Designing a minibinder for a Marinimicrobia ACT domain protein

The target is an ACT domain-containing protein from a Marinimicrobia bacterium.

Target sequence: MNRIIITAIGKDRPGLVNKITKIINDNNGSIENSKMIKIDDQFAIIINFTIKGDSGLIEDELKSIEKLSFFCKQTKKSNMLQVHNNSFSIKGADDKGIMDSISNYFKNKSINITQIETYVEQAPTTGSPLFNMIVTFDENEKNFQKIKEDISEICEKMNLNLFESI

Starting minibinder: NNEEKEARRIVRAFKKKLEEMIKNGDEFTEESFEKLMDEFEKKMPGLSEETRKKLRKRLRTTFESFYLAFFN

In silico complex, binder last:
Amino acid sequence: MNRIIITAIGKDRPGLVNKITKIINDNNGSIENSKMIKIDDQFAIIINFTIKGDSGLIEDELKSIEKLSFFCKQTKKSNMLQVHNNSFSIKGADDKGIMDSISNYFKNKSINITQIETYVEQAPTTGSPLFNMIVTFDENEKNFQKIKEDISEICEKMNLNLFESI
Amino acid sequence: NNEEKEARRIVRAFKKKLEEMIKNGDEFTEESFEKLMDEFEKKMPGLSEETRKKLRKRLRTTFESFYLAFFN
């Protein structure tokens, strides 16, 4: 059983997810995990699948999709039973240095970040832009309160507001 | 410096007030912000004008952040 991960990027248009997943399924791939986003006018997706034997037909068909760039790689199964999905939501008026400061904290603690999402939305009463960051990380529950205290201090110094779940 | 510590103390108090509003089901409106701002302006006279300007912007951002976090 081969484990394959693909990434694709290109100009967004309707039906791209279906086209990609249909190619995988029709050629005996079994999809496990995926993430897809649109940023500006670009589509981006990452998918892992398993297949008996060679993935070459899937790779060839995916590469034939017009105006998409693909990359494929073999992967190893992770220890999914030990994953702890803790997250913080951070909001503020200015995004200057936030990703650097937050990512540096997690690096210094040897804590793996599993997902970061950032976006800007309009403040409800003023209409001014408000920066948002959602960070998901792999750490056991007994360390969560210390991490929360540390991140809260960073946020206070950077004039940011920390929330635990949305 | 002492001014920054005082500004942080004011922000913490403001956040506690917002938490109380959420618990009580109070509305987050421009009117409720103005009332909070009138209350918290009384805590600022010992701060420089530069710090007060930054703090007012910070309190507005905090209000908007709580609105989005709890009412979106």

All structures and binding effects described here are computed predictions, with no laboratory measurement behind them.

1. Problem: What does the swap R8Y do in the binder's first helix? Solution: Predicted binding is essentially unchanged. R8 only grazes the target's E156 and K157, while tyrosine rests against E156. This peripheral contact seems to add little, and the starting design remains the current lead.

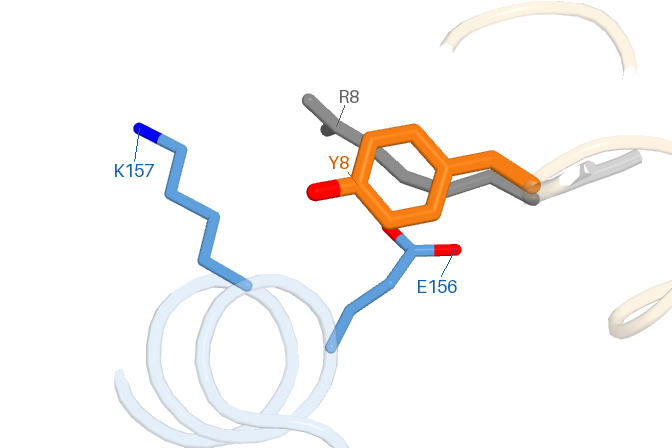
R8Y beside target E156 and K157, with the old side chain in gray, the new one in orange and target residues in blue. These views use one predicted model apiece and draw its polar contacts as dashes; the text goes by what most predictions agree on, which may be fewer bonds.

2. Problem: How does K15I/T62S/F66T fare, changing the first and third helices together? Solution: The mutant is predicted to bind more weakly. In the current lead, K15 and T62 hydrogen-bond to the target's N161, and F66 lies against its F163. Isoleucine cannot make that bond and threonine has no ring, but the mutant cannot be placed reliably, so the cause is uncertain.

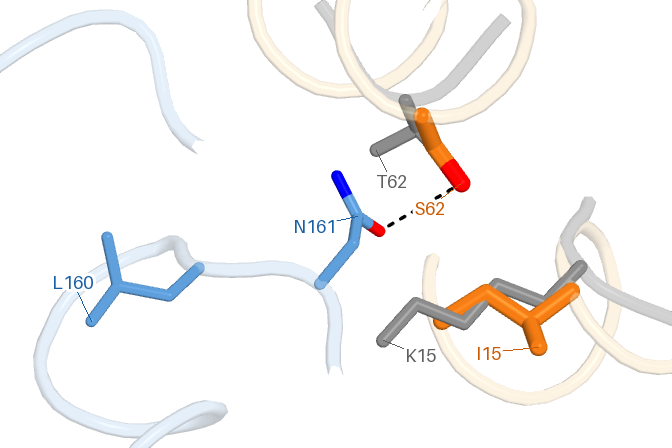
T62S and K15I with target L160 and N161.

3. Problem: What happens with K15I/R58K/F63Q/L68T? Solution: Predicted binding is greatly reduced. Besides removing K15's hydrogen bond, the swaps alter R58, which leans on target N159, and F63, which brushes target T125. They also shorten L68, which sits among the target's K91, E121, P124 and L130. No dependable complex emerges, and no single swap can be blamed.

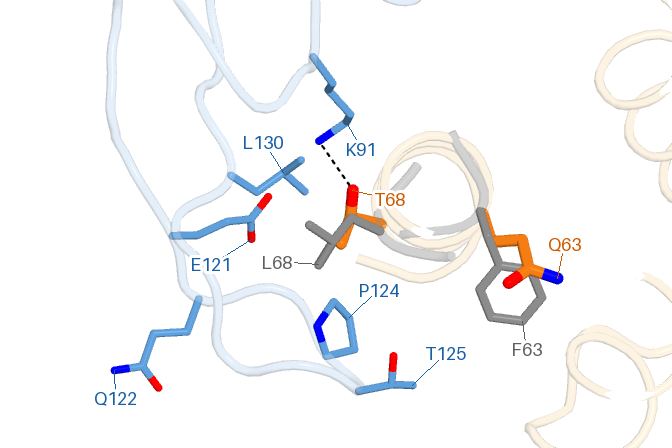
L68T and F63Q with target K91, E121, P124, T125 and L130.

4. Problem: What is the effect of R8E/R60K/A69S? Solution: This mutant is predicted to bind much more weakly, and its position on the target is unclear. R60 normally hydrogen-bonds to target T125 and touches T126, an arrangement lysine may not reproduce. The other swaps put a negative charge near target E156 and a hydroxyl where A69 meets target F163. Any of these could contribute.

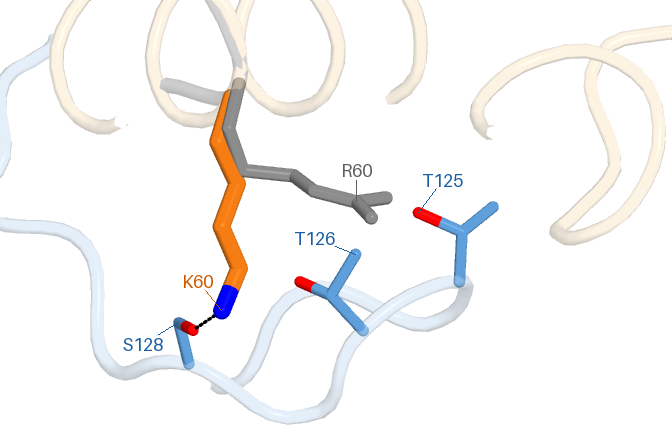
R60K with target T125, T126 and S128.

5. Problem: How does the third helix respond to R58Y/T61Q/F66Y/Y67T? Solution: Predicted binding stays about level. Y58 adds a hydrogen bond to the target backbone at L160, Q61 bonds to it at A93 and N159, and Y66 keeps the contact with target F163. However, T67 touches target P124 without reaching T125, and the binder's S65 loses its bond to target N161. Gains and losses may cancel, and the current lead stays.

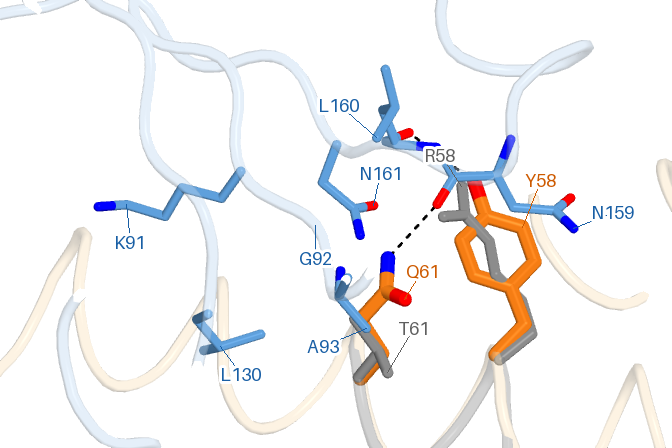
T61Q and R58Y with target G92, A93, N159, L160 and N161.

6. Problem: What does F66I do on its own? Solution: Predicted binding falls sharply. F66 rests against the target's F163, whereas the isoleucine mutant has no convincing bound arrangement. Both side chains are hydrophobic, so shape probably matters. A flat ring may cover F163 in a way that a shorter, branched side chain cannot, which fits tyrosine keeping this contact.

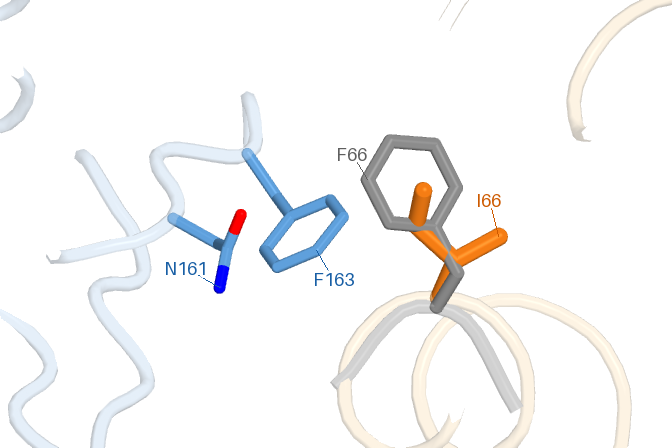
F66I with target N161 and F163.

7. Problem: What follows from E64G in the third helix? Solution: The mutant is predicted to bind more weakly, with no trustworthy placement. E64 lies along the target loop at A123, P124 and T125, hydrogen-bonding to the T125 side chain and the backbone of T125 and T126. Glycine has no side chain to accept these bonds and may also loosen the helix.

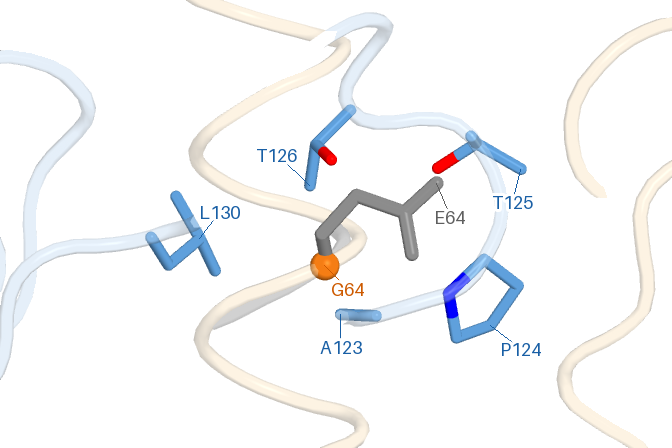
E64G with target A123, P124, T125 and T126.

8. Problem: How does the neighboring swap S65V turn out? Solution: Predicted binding is reduced. S65 nestles among the target's K91, N161 and F163 and hydrogen-bonds to N161. Valine gives up that bond and reaches target L130, while the binder's T62, Y67 and L68 lose their packing against target N161, T125 and K91, respectively. The extra bulk probably nudges the helix out of place.

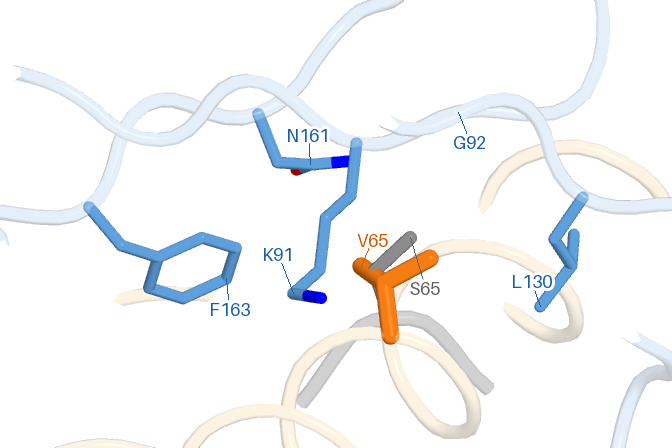
S65V with target K91, L130, N161 and F163.

9. Problem: What comes of R8I/R58K/F70W? Solution: Weaker binding is predicted. R8 has little contact to lose, but R58 rests on target N159 and F70 on target F163. Lysine changes the reach of the first, and tryptophan enlarges the ring of the second. The modelled complex is too uncertain to show which matters.

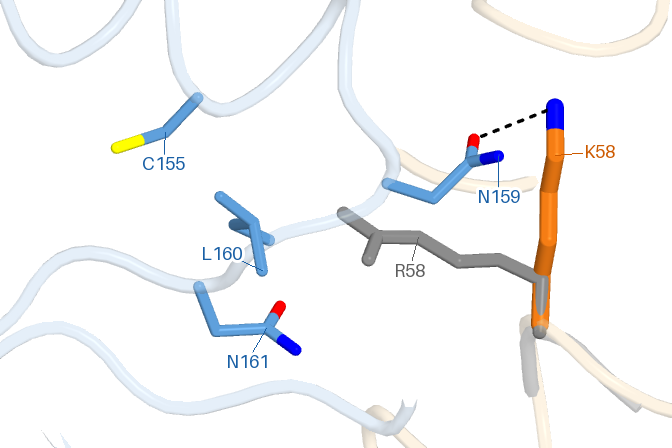
R58K with target C155, N159, L160 and N161.

10. Problem: What does Y67W change? Solution: Predicted binding is about the same. Tryptophan lies against the target's P124 and T125 just as tyrosine does. Proline offers a good surface for an aromatic ring, but the larger ring finds no new partner, so the current lead keeps Y67.

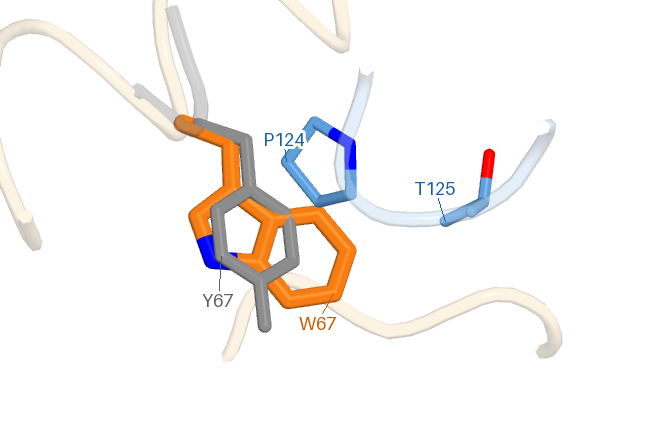
Y67W with target P124 and T125.

11. Problem: How does R58S/S65E/F66L/L68M compare with the current lead? Solution: It is predicted to bind far more weakly and settles into no clear complex. Glutamate may crowd S65's niche by target N161, and leucine removes the ring facing target F163. Both ideas fit the earlier single swaps, though the changes at binder positions 58 and 68 could also contribute.

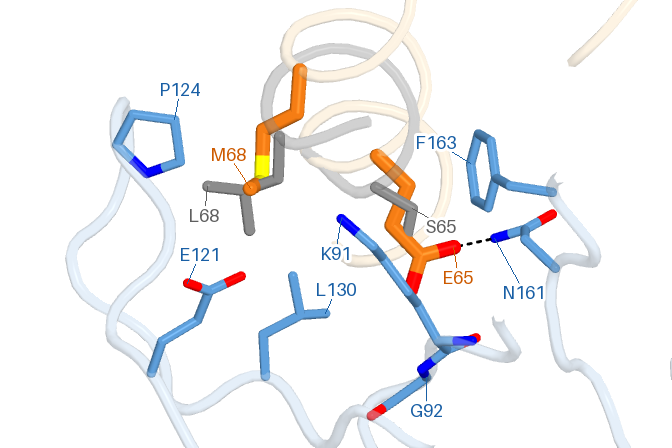
S65E and L68M with target K91, E121, P124, L130, N161 and F163.

12. Problem: What happens with L68S alone? Solution: Predicted binding is improved, and this mutant becomes the current lead. Leucine presses against the target's K91, E121, P124 and L130. Serine gives up L130 but hydrogen-bonds to both K91 and E121, and the binder's A69 now touches K91 too. A small hydroxyl, able to donate and accept hydrogen bonds, seems to suit this charged pair better than leucine's hydrocarbon does.

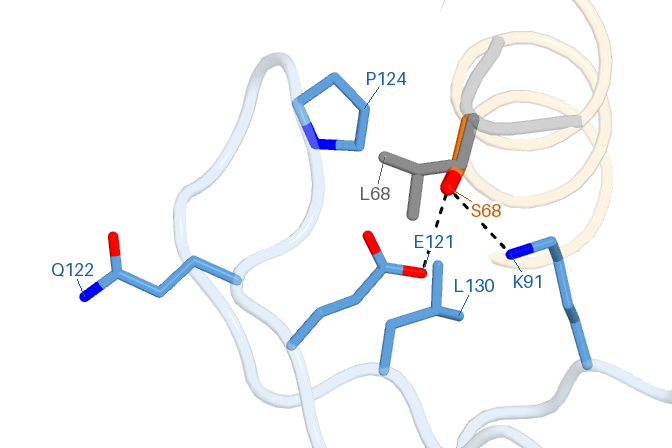
L68S with target K91, E121, P124 and L130.

13. Problem: What does N1S/T61V/T62S/A69F do to the new lead? Solution: The mutant is predicted to bind more tightly, and all its swaps are carried forward. V61 keeps threonine's packing against target G92 and A93, and S62 hydrogen-bonds to target N161, which T62 only touches in the preceding lead. F69 extends alanine's contacts with target K91 and F163 to S89. The binder's K15 gains a bond to the target backbone at L160, while R58 loses one at E156. Binder position 1 has no lasting target contact either way. Broader coverage by F69 may help, but no swap is isolated.

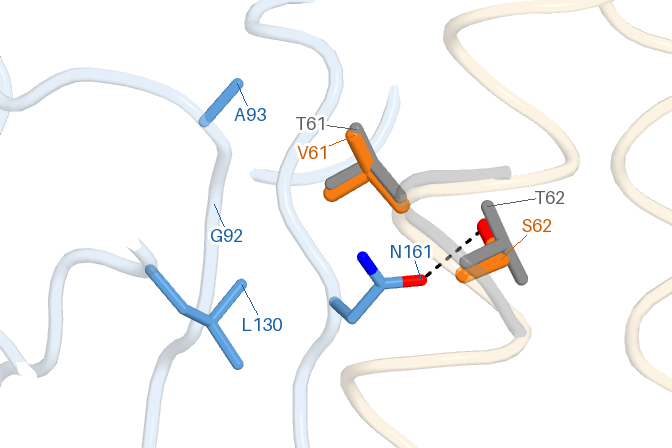
T61V and T62S with target G92, A93, L130 and N161.

14. Problem: How does S68R perform? Solution: Predicted binding is reduced. Arginine forms a salt bridge with target E121, bonds to the backbone of Q122 and reaches L130, but loses serine's hydrogen bond to target K91. The added contacts do not explain the decline. A long, positive side chain next to K91 may cost more than it gains.

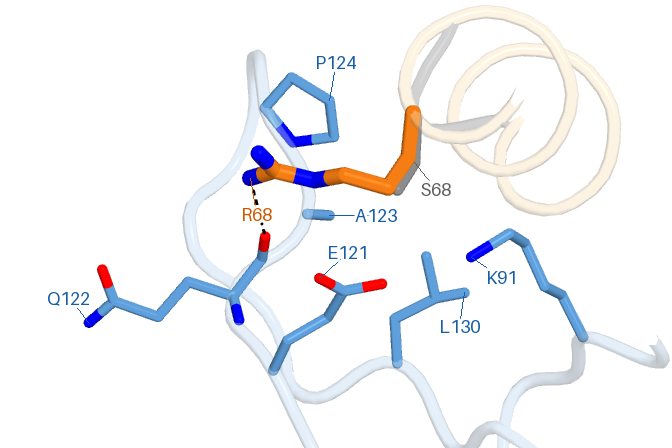
S68R with target K91, E121, Q122, P124 and L130.

15. Problem: What is the result of K15T/E64I/S68H? Solution: Much weaker binding is predicted, with no reliable placement. Each swap replaces a hydrogen-bonding residue: K15 engages target L160 and N161, E64 holds target T125, and S68 bridges target K91 and E121. Isoleucine cannot supply glutamate's bonds and histidine may be too bulky, but their effects cannot be separated.

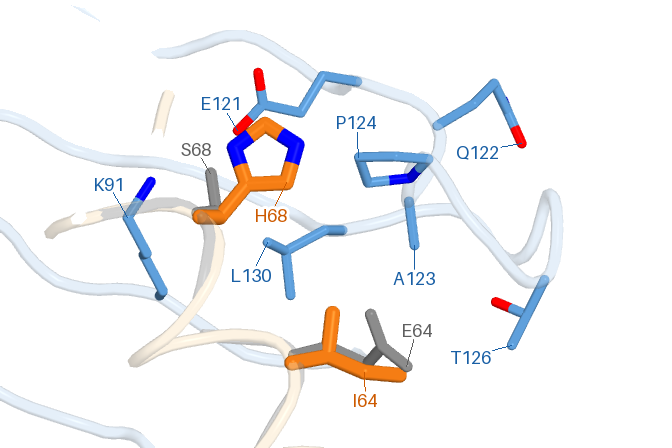
S68H and E64I with target K91, E121, A123, P124 and T126.

16. Problem: Where does K15D/E64D/F66Y leave the design? Solution: It is predicted to bind more tightly and takes over as the current lead. D15 keeps the bond to target N161 but not L160, D64 preserves glutamate's hold on the T125 loop, and Y66 stays against target F163. Elsewhere, the binder's R58 trades its hydrogen bond to target N159 for bonds to N161 and the L160 backbone, and F63 settles against target T125. The binder's S65 loses its bond to N161, and S68 its packing on target K91. The gain may come from this rearrangement and cannot be credited to one swap.

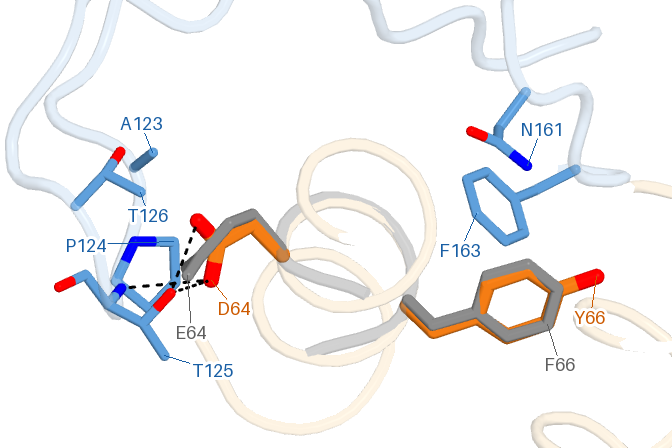
E64D and F66Y with target A123, P124, T125, N161 and F163.

17. Problem: What does R58H/S62Q/F69M/F70Y do? Solution: Predicted binding drops steeply, and the mutant has no well-defined position. R58 and S62 both hydrogen-bond to target N161, and histidine may be too short and glutamine too long to copy them. F69 and F70 both contact target F163, and the swaps remove one ring and add a hydroxyl to the other. Which change matters most is unresolved.

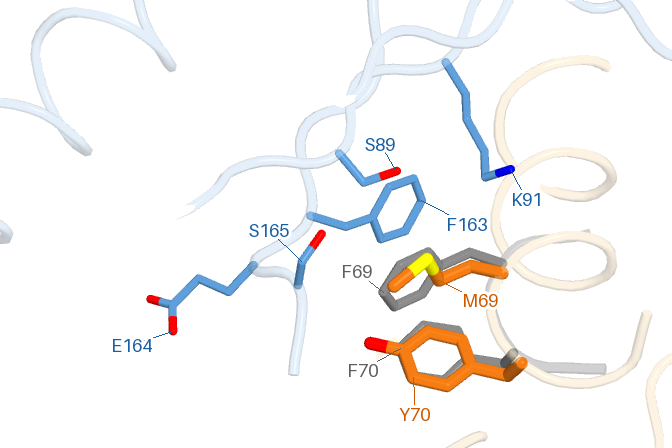
F69M and F70Y with target S89, K91 and F163.

The best design is mutant 16, which carries N1S/K15D/T61V/T62S/E64D/F66Y/L68S/A69F. It is predicted to bind much more tightly than the start, with a confidently modelled interface.

Final minibinder: SNEEKEARRIVRAFDKKLEEMIKNGDEFTEESFEKLMDEFEKKMPGLSEETRKKLRKRLRVSFDSYYSFFFN

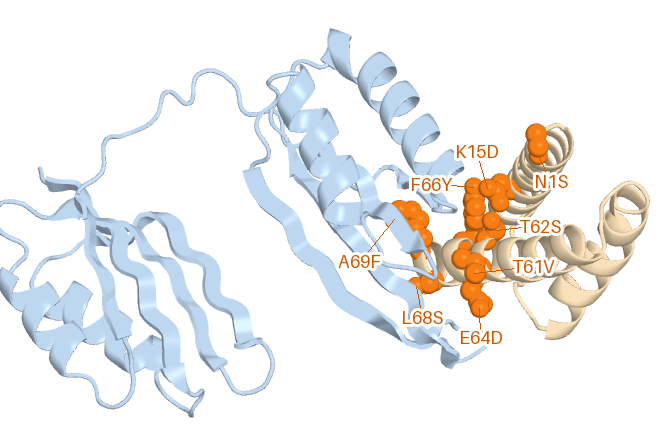
The whole final complex, with the target in pale blue, the binder in pale orange and side chains that differ from the start as orange spheres.

The predictions favor a binder whose third helix carries most of the interface. Single swaps give the clearest guidance: an aromatic ring at binder position 66 against target F163, a small serine at 65, and another serine at 68 between target K91 and E121. Binder position 64 appears to need a hydrogen-bond acceptor for the target's T125 loop, and both glutamate and aspartate make those bonds. Either tyrosine or tryptophan at binder position 67 covers target P124.

Other features are supported only in combination. The binder's D15, R58 and S62 hydrogen-bond to target N161, V61 sits on target G92 and A93, and F69 and F70 add rings around target F163. The binder's R60 bonds to target T125, while R12, never varied, forms a salt bridge with target E156.

The predictions argue against losing the ring at binder position 66, stripping the side chain from 64, enlarging 65, or putting leucine or arginine at 68. Well-placed rings and compact polar groups appear to serve this target better than extra contacts alone.